# An antibody Fv against a Mucorales thioredoxin-like protein

The Fv covers a surface of this thioredoxin-like protein from Mucorales where strands and a helix form a hydrophobic patch. Beside it lie the N-terminal tail and several loops that offer hydrogen-bonding groups.

Target sequence: MSHPLIVFSKTYCPYSKKAKAILDSFDYSSPYHIVEVDLRDDGDKVKQALGEISGRYTFPNVFVQGTSIGGASEIESMHQQDQLTALLRSEGIIT

Starting design: VH: QVQLQQPGAELVKPGASVKLSCKASGYTFLMFPIHWVKQRPGHGLEWIGEILPILDETNYNEKIQKKATLTADKSSSTAFMQLSSLTSEDSAVYYCARNLSLGGLGVWGAGTTVTVSS VL: DILLTQSPAILSVSPGERVSFSCRASQSVSKYLHWYQQRTNGSPRLLIKYISESVSGIPSRFSGSGSGTDFTLSINSVESEDIANYYCQQDRVYPSTFGSGTKLEIK

Structure prediction before any mutation:
């Protein structure tokens, strides 16, 4: 019903797979939302909208509480620095 | 400031349709579901459905005869609910609402009173 | 669909008393249970989310407890401004459902 963590992804993209693998390592109170943009008929419109609100036109694009926190390299960097865990916990997404 | 703005009233005839609006401001409209809730006079609250605007992704209360069609206009940050084939049972206050960050409907419009009268 | 049964339908108390509102679910809703206040001619207002979690801007006299199928909203010292209807809601499964409501009256 609410989607505090949304991952915009492409099924075939190695970077999208990497970001999802990192996010899957956490214990969520509800599963996070994954949108496979390459499987949608309106995928180009979704990509354009994401670019307008976040400045990112590439995938993955990870949103926390409606704000983009970046793609695979940003997620990996945050995770290696324990910043991703702290963010997800502070937003109540994980315990 | 997060706000949902709804018109106050709609007077309609049986068998007609009406399109109710919910204009959002103060947040990223595309990224949060908008919920619709019905309240008949002297009755409780009934969840109608939700829409996630970036995807046009909808979920409806299928137990109730499907009266509603939910849409969103991304350019105006406005969600819509169209009610069709109106009867007196559709006379109610209709709220739009938005979830807080984790759950619960934390932001509500003032509601639109729909009166179906011949 | 998950039926939420609220009892009693009406609570009548004096200012300063403690009151409790009951909500019972027809099947487990886990933690996905929220409480709302609706004053006459007003919109619903979220009071408590996820059984017992506080909501910004809500007076501390409101609290929630329970688990699984049995839930309670409490006001530890009722004020005249608390005259309203109170609803529980589950959002664990579609369709989301609300309880029938309990009206609070102040004597």
């Amino acid at each position: 019903m609410s989607h505090p963590l949304i991952v915009f992804s492409k099924t075939y993209c190695p970077y999208s797979k990497k970001a999802k693998a990192i996010l899957d390592s956490f214990d969520y109170s509800s599963p996070y939302h994954i949108v496979e943009v390459d499987l949608r008929d309106d995928g180009d419109k979704v990509k354009q909208a994401l670019g307008e609100i976040s400045g990112r036109y590439t995938f993955p694009n990870v949103f926390v509480q409606g704000t983009s926190i970046g793609g695979a390299s940003e997620i990996e960097s945050m995770h290696q620095q324990d910043q991703l865990t702290a963010l997800l916990r502070s937003e109540g997404i994980i315990t | 400031q997060v706000q949902l703005q709804q018109p106050g009233a709609e007077l309609v005839k049986p068998g007609a349709s009406v399109k109710l609006s919910c204009k959002a401001s103060g947040y990223t409209f595309l990224m949060f579901p908008i919920h619709w809730v019905k309240q008949r006079p002297g009755h409780g609250l009934e969840w109608i459905g939700e829409i996630l605007p970036i995807l046009d992704e909808t979920n409806y209360n299928e137990k109730i005869q499907k009266k509603a069609t939910l849409t969103a206009d991304k350019s105006s940050s406005t969600a819509f609910m169209q009610l069709s084939s109106l009867t007196s049972e559709d006379s109610a206050v209709y709220y739009c609402a938005r979830n807080l960050s984790l759950g619960g409907l934390g932001v509500w419009g003032a509601g639109t009173t729909v009166t179906v009268s011949s | 669909d998950i039926l939420l049964t609220q009892s009693p339908a009406i609570l009548s108390v004096s200012p300063g008393e403690r009151v409790s509102f009951s909500c019972r679910a027809s099947q487990s809703v886990s933690k996905y249970l929220h409480w709302y206040q609706q004053r006459t001619n007003g919109s619903p207002r979220l009071l408590i989310k996820y059984i017992s979690e506080s909501v910004s801007g809500i007076p501390s006299r409101f609290s929630g407890s329970g688990s699984g199928t049995d839930f309670t909203l409490s006001i530890n010292s009722v004020e005249s401004e608390d005259i309203a209807n109170y609803y529980c809601q589950q959002d664990r499964v579609y369709p989301s459902t609300f309880g029938s409501g309990t009206k609070l009256e102040i004597k």

All structures and binding effects here come from computation, not experiment. Binder residues are marked VH or VL, and unmarked residues belong to the target. Numbering is sequential along each chain. Each round mutates the baseline, the best design so far.

## Round 1: VH T28K and L55V

VH Thr28, in CDR-H1, grazes Ile53 and Gly66. VH Leu55, in CDR-H2, rests against Val35, Arg40 and Val46, its backbone hydrogen-bonded to Arg40. Incorporating both mutations is predicted to boost affinity, and they enter the baseline.

VH Lys28 hydrogen-bonds to Thr67 and the Gly66 backbone, while VH Val55 keeps the leucine's contacts. VH Pro33 gains contact with His3, VH His35 meets Met1, and VH Glu57 bonds to His33. Lysine's reach and valine's compactness may both help.

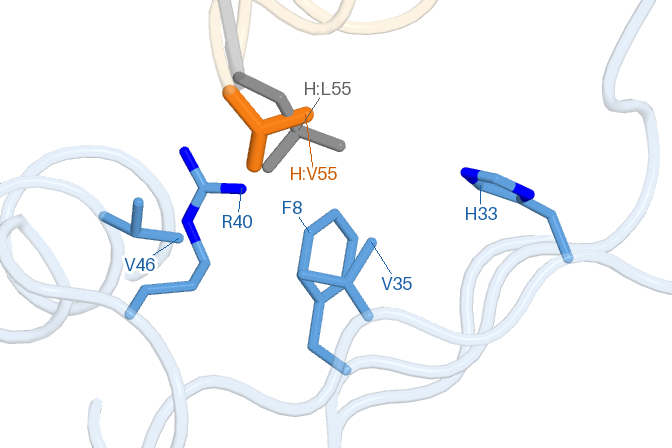
VH L55V, with the old side chain gray, the new one orange, and target residues Phe8, His33, Val35, Arg40 and Val46 blue. Only one of the repeated predictions is pictured each time, with dashes for its possible hydrogen bonds; the text follows the consensus of the predictions, so the two can differ.

## Round 2: VH S101T

VH Ser101, in CDR-H3, hydrogen-bonds through its backbone to Gln65. The mutant is predicted to underperform the baseline and is dropped.

Threonine loses that bond and only brushes Ser2 and Gln65. Its branching may shift the loop backbone.

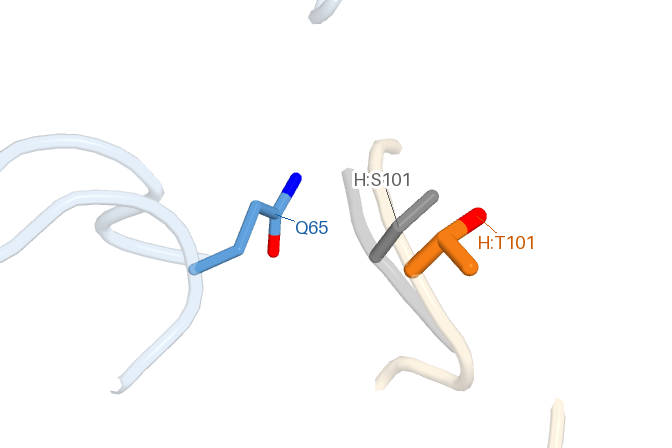
VH S101T beside Gln65.

## Round 3: VH F32N and VL Y32I

VH Phe32, in CDR-H1, lies against Gln65 and Gly66. VL Tyr32, in CDR-L1, hydrogen-bonds to the backbones of Ser29 and Ser30. With these mutations, computed binding goes down, and the baseline stands.

VH Asn32 makes no lasting contact, and VL Ile32 touches Ser30 without hydrogen bonding. A new bond from VL Asp91 to the Met1 backbone apparently cannot offset losing both aromatic side chains.

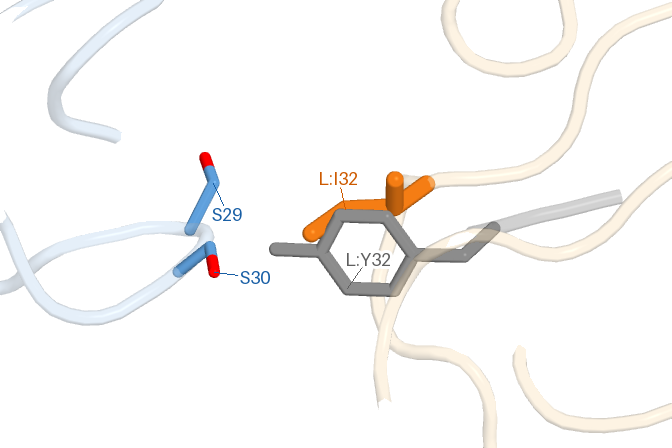
VL Y32I beside Ser29 and Ser30.

## Round 4: VH F32I and VL R92W

VH Phe32 covers Gln65 and Gly66, while VL Arg92, in CDR-L3, hardly reaches Met1. The pair is predicted to destabilize the complex greatly and is discarded.

The model finds no reliable binding arrangement, so contacts cannot explain the loss or assign it to either mutation.

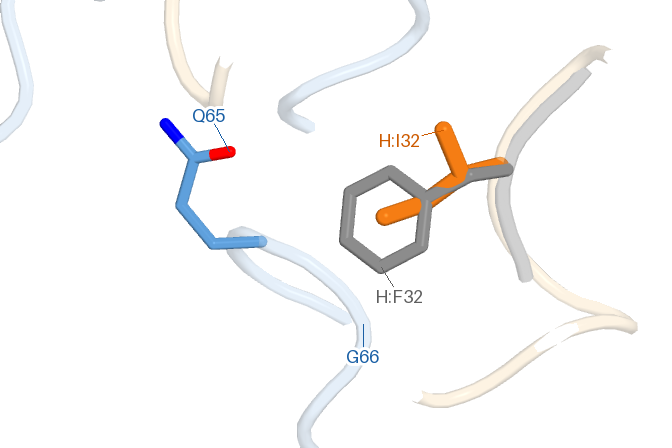
VH F32I with Gln65 and Gly66.

## Round 5: VH L52M

VH Leu52, in CDR-H2, lightly touches His3, Ile6 and His33. Methionine is expected to make the Fv bind far worse, so leucine stays.

VH Met52 grazes only Ile6. VH Lys28 loses its bond to Thr67, and VH Pro33 leaves His3, suggesting that leucine's shape helps position the neighbouring loop.

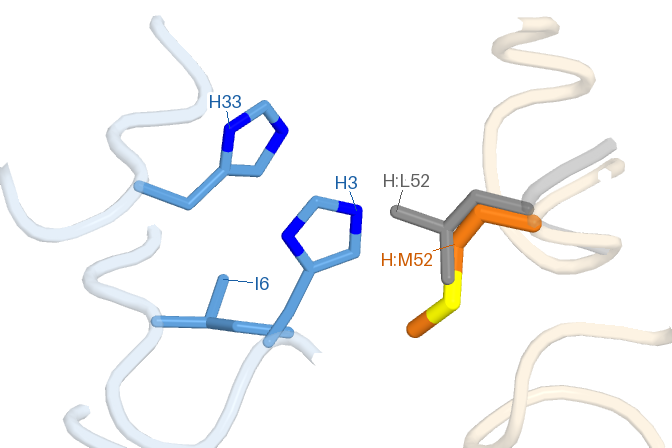
VH L52M near His3, Ile6 and His33.

## Round 6: VH L102I and VL Y50I

VH Leu102, in CDR-H3, sits against Pro4 and Gly92. VL Tyr50, in CDR-L2, has no persistent target contact. For the double mutant, predicted association is favored over the baseline, and both mutations are kept.

VH Ile102 adds contact with Ile93, while VL Ile50 stays off the target. VL Lys31 gains a bond to the Gly92 backbone, although bonds from VH Ser101 to Gln65 and VL Tyr32 to the Ser29 backbone disappear. Broader hydrophobic packing may explain the gain, but neither mutation is tested alone.

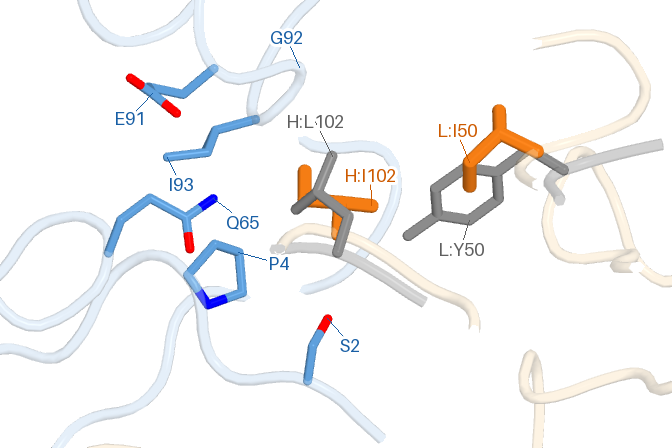
VH L102I and VL Y50I with Ser2, Pro4, Gln65, Glu91, Gly92 and Ile93.

## Round 7: VH F32P and I54L

VH Phe32 meets Gln65 and Gly66, and VH Ile54, in CDR-H2, nestles against Phe8 and Leu50. Incorporating these mutations is predicted to reduce affinity sharply, and neither is kept.

No dependable structure of the complex emerges. Proline might distort CDR-H1, but its effect cannot be separated from leucine's.

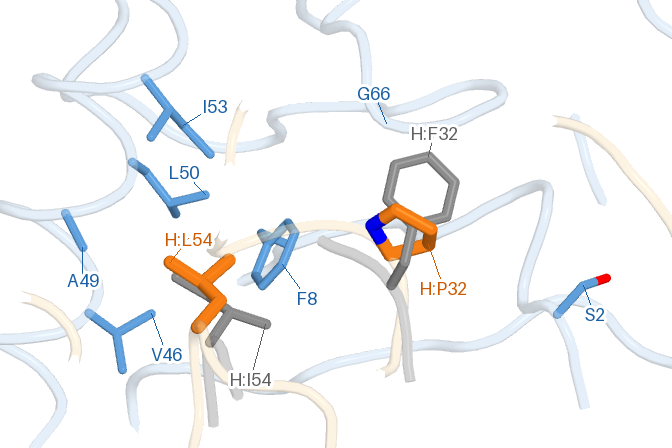
VH I54L and F32P with Ser2, Phe8, Val46, Ala49, Leu50, Ile53 and Gly66.

## Round 8: VL K31R

VL Lys31, in CDR-L1, hydrogen-bonds to the Gly92 backbone. The mutant outperforms the baseline in predicted binding and replaces it.

Arginine keeps that bond and adds one to Ser29, probably because its broad guanidinium group can bridge the two target loops. The VH Ile102 backbone gains a bond to Ser2, and VL Tyr32 trades a bond to the Ser30 side chain for packing.

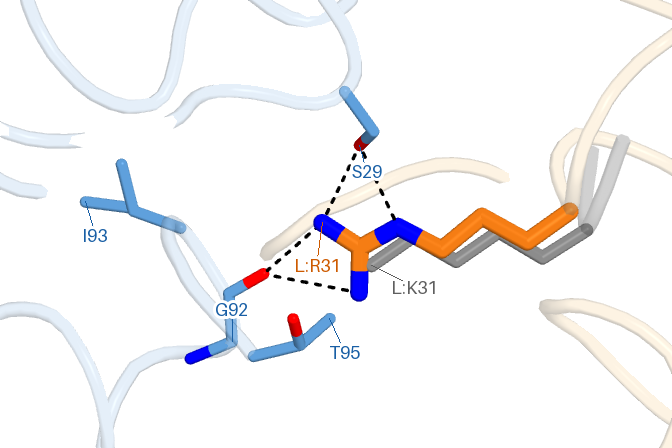
VL K31R with Ser29, Gly92, Ile93 and Thr95.

## Round 9: VH P33W and VL Y32T

VH Pro33, in CDR-H1, now rests on Ser2, while VL Tyr32 lies against Ser29 and Ser30 and hydrogen-bonds to both. With this pair, modelled binding falls steeply, and the baseline holds.

VH Trp33 reaches His3 and His33, but VL Thr32 merely skims Ser29. Despite new contacts with Met1, Ser2 and Ile6, the bonds from VH Ile102 to Ser2 and VL Arg31 to Gly92 vanish. Tryptophan may displace the tail, and threonine seems too short to replace tyrosine.

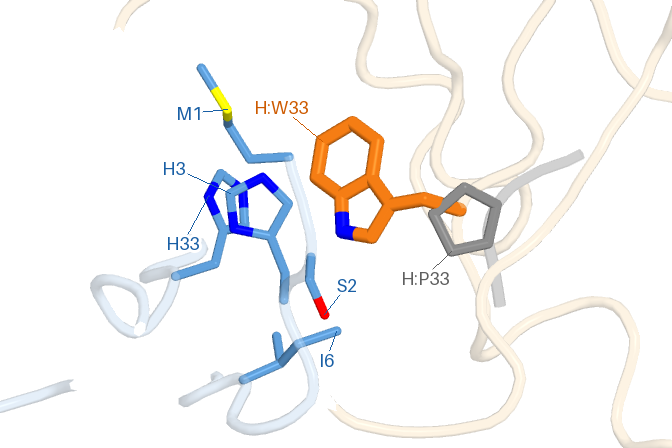
VH P33W with Met1, Ser2, His3, Ile6 and His33.

## Round 10: VH E50L

VH Glu50, in CDR-H2, makes only glancing contact with Met1 and His3. Leucine strongly destabilizes the modelled complex and is rejected.

VH Leu50 grazes Met1 alone, VL Ser96 gains contact with Met1, and VH Ile102 loses its bond to Ser2. The tail may prefer a polar, negatively charged neighbour near its amino terminus.

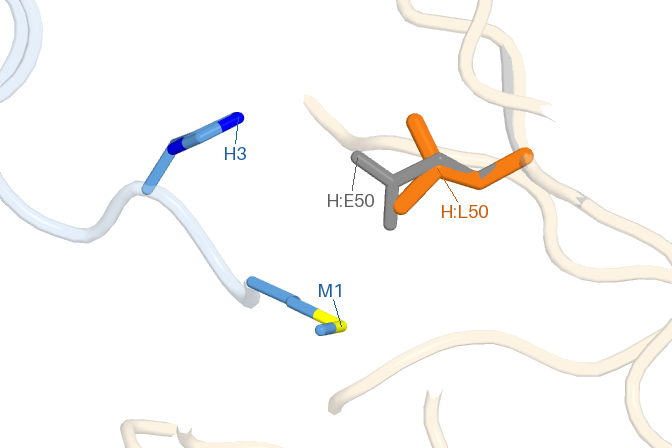
VH E50L near Met1 and His3.

## Round 11: VL D91K and V93I

In CDR-L3, VL Asp91 presses against Met1, which VL Val93 just brushes. The mutations are predicted to make the Fv bind far worse and are dropped.

Both replacements keep similar contacts, and VL Tyr94 bonds to the Met1 backbone. However, VH Pro33 and VH Ile102 lose their interactions with Ser2, and VL Arg31 its bond to Ser29. Charge reversal near the positive amino terminus is a plausible cause, though not isolated.

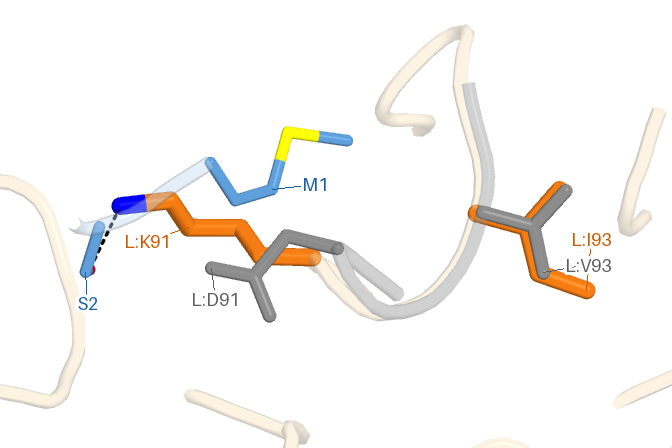
VL D91K and V93I beside Met1 and Ser2.

## Round 12: VH I54L

VH Ile54 contacts Phe8 and Leu50 in the hydrophobic patch. With leucine there, computed association is strongly disfavored, so isoleucine remains.

Leucine touches the same residues, leaving the loss unexplained by contacts; the position of the branch may matter. This mutation alone could account for the outcome of round 7.

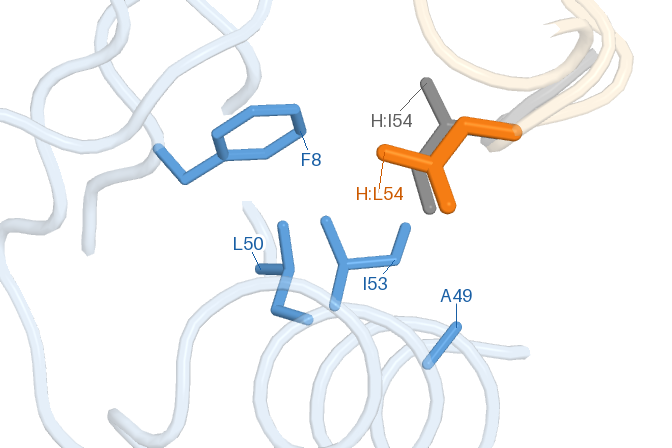
VH I54L with Phe8, Ala49, Leu50 and Ile53.

## Round 13: VH L52I

VH Leu52 sits at the fringe of His3, Ile6 and His33. Incorporating isoleucine is expected to reduce affinity greatly, and the baseline is retained.

VH Ile52 settles against His3, but VH Ile102 loses its Ser2 bond and Ile93 contact. As with methionine, a changed shape here seems to disturb contacts elsewhere.

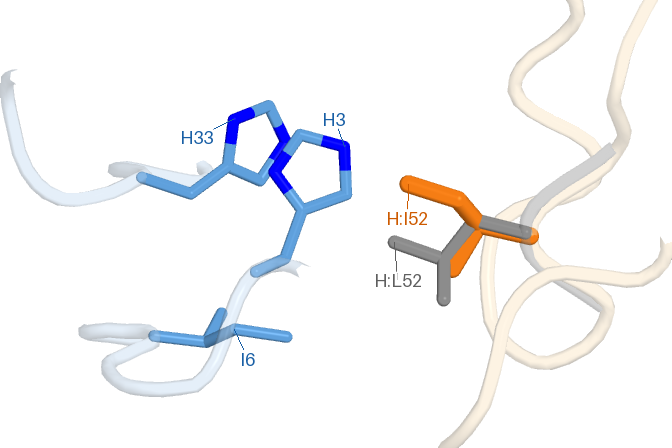
VH L52I near His3, Ile6 and His33.

## Round 14: VH V55L

VH Val55 now touches Arg40 and Val46, with a backbone bond to Arg40. Restoring the starting leucine is predicted to underperform the baseline, so valine stays.

Leucine adds contact with Val35, and VH Asp56 no longer sits close to the like-charged Asp42. Yet the Ser2 interactions of VH Pro33 and VH Ile102 are lost. The larger side chain may shift the Fv, suggesting that valine contributes to the gain in round 1.

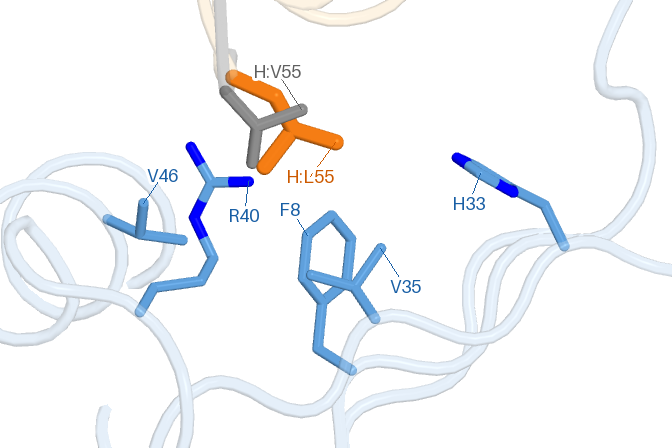
VH V55L with Phe8, His33, Val35, Arg40 and Val46.

## Round 15: VH S101A and VL Y94V

In this baseline, the VH Ser101 backbone again bonds to Gln65, and VL Tyr94, in CDR-L3, lies against Met1. With both mutations, predicted binding drops sharply, and neither is adopted.

VH Ala101 only grazes Ser2 and Gln65, while VL Val94 still touches Met1. VH Glu50 and VH Gly103 gain tail contacts as VH Pro33 and VH Ile102 lose theirs with Ser2. Alanine, like threonine, forfeits the Gln65 bond, hinting that serine shapes the loop, although the VL mutation may share responsibility.

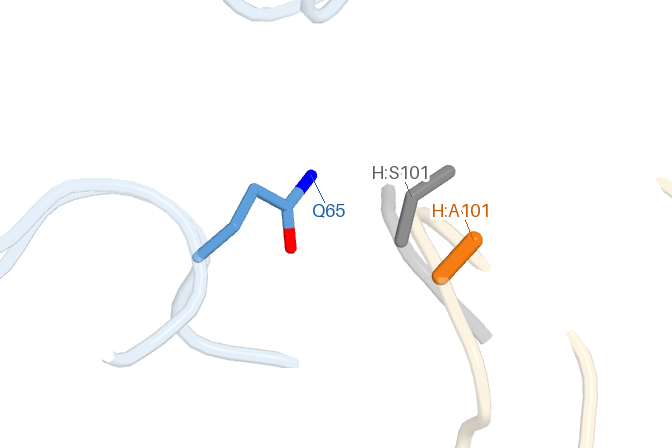
VH S101A beside Gln65.

## The resulting design

The best design, from round 8, carries VH T28K, L55V and L102I with VL K31R and Y50I. It is predicted to bind far better than the starting Fv, with a confidently modelled interface.

Final design: VH: QVQLQQPGAELVKPGASVKLSCKASGYKFLMFPIHWVKQRPGHGLEWIGEILPIVDETNYNEKIQKKATLTADKSSSTAFMQLSSLTSEDSAVYYCARNLSIGGLGVWGAGTTVTVSS VL: DILLTQSPAILSVSPGERVSFSCRASQSVSRYLHWYQQRTNGSPRLLIKIISESVSGIPSRFSGSGSGTDFTLSINSVESEDIANYYCQQDRVYPSTFGSGTKLEIK

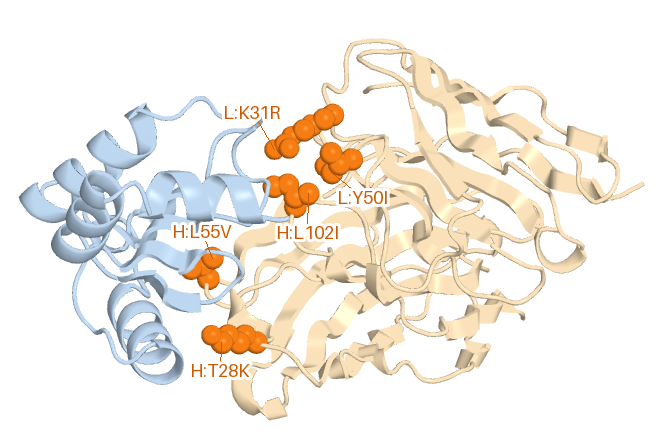
The whole final complex, with the target pale blue, the binder pale orange, and side chains that differ from the start as orange spheres.

## What this target wants from a binder

On the hydrophobic patch, the predictions favor closely fitted nonpolar side chains: VH Ile54 against Phe8 and Leu50, and compact VH Val55 against Arg40 and Val46. VH Met31, never varied, covers Phe8, Ile53, Phe63 and Gly66.

At the loops, they favor long hydrogen-bond donors, VL Arg31 and possibly VH Lys28, along with small, polar VH Ser101. Aromatic VH Phe32 and VL Tyr32 and branched VH Ile102 also appear preferred, though that evidence comes from paired mutations.

Around the tail, they favor keeping VH Glu50 and VH Leu52, and probably VH Pro33, VL Asp91 and VL Tyr94. They disfavor removing the acidic groups near Met1, disturbing the contacts with Ser2, and treating leucine and isoleucine as interchangeable, even where a side chain scarcely meets the target.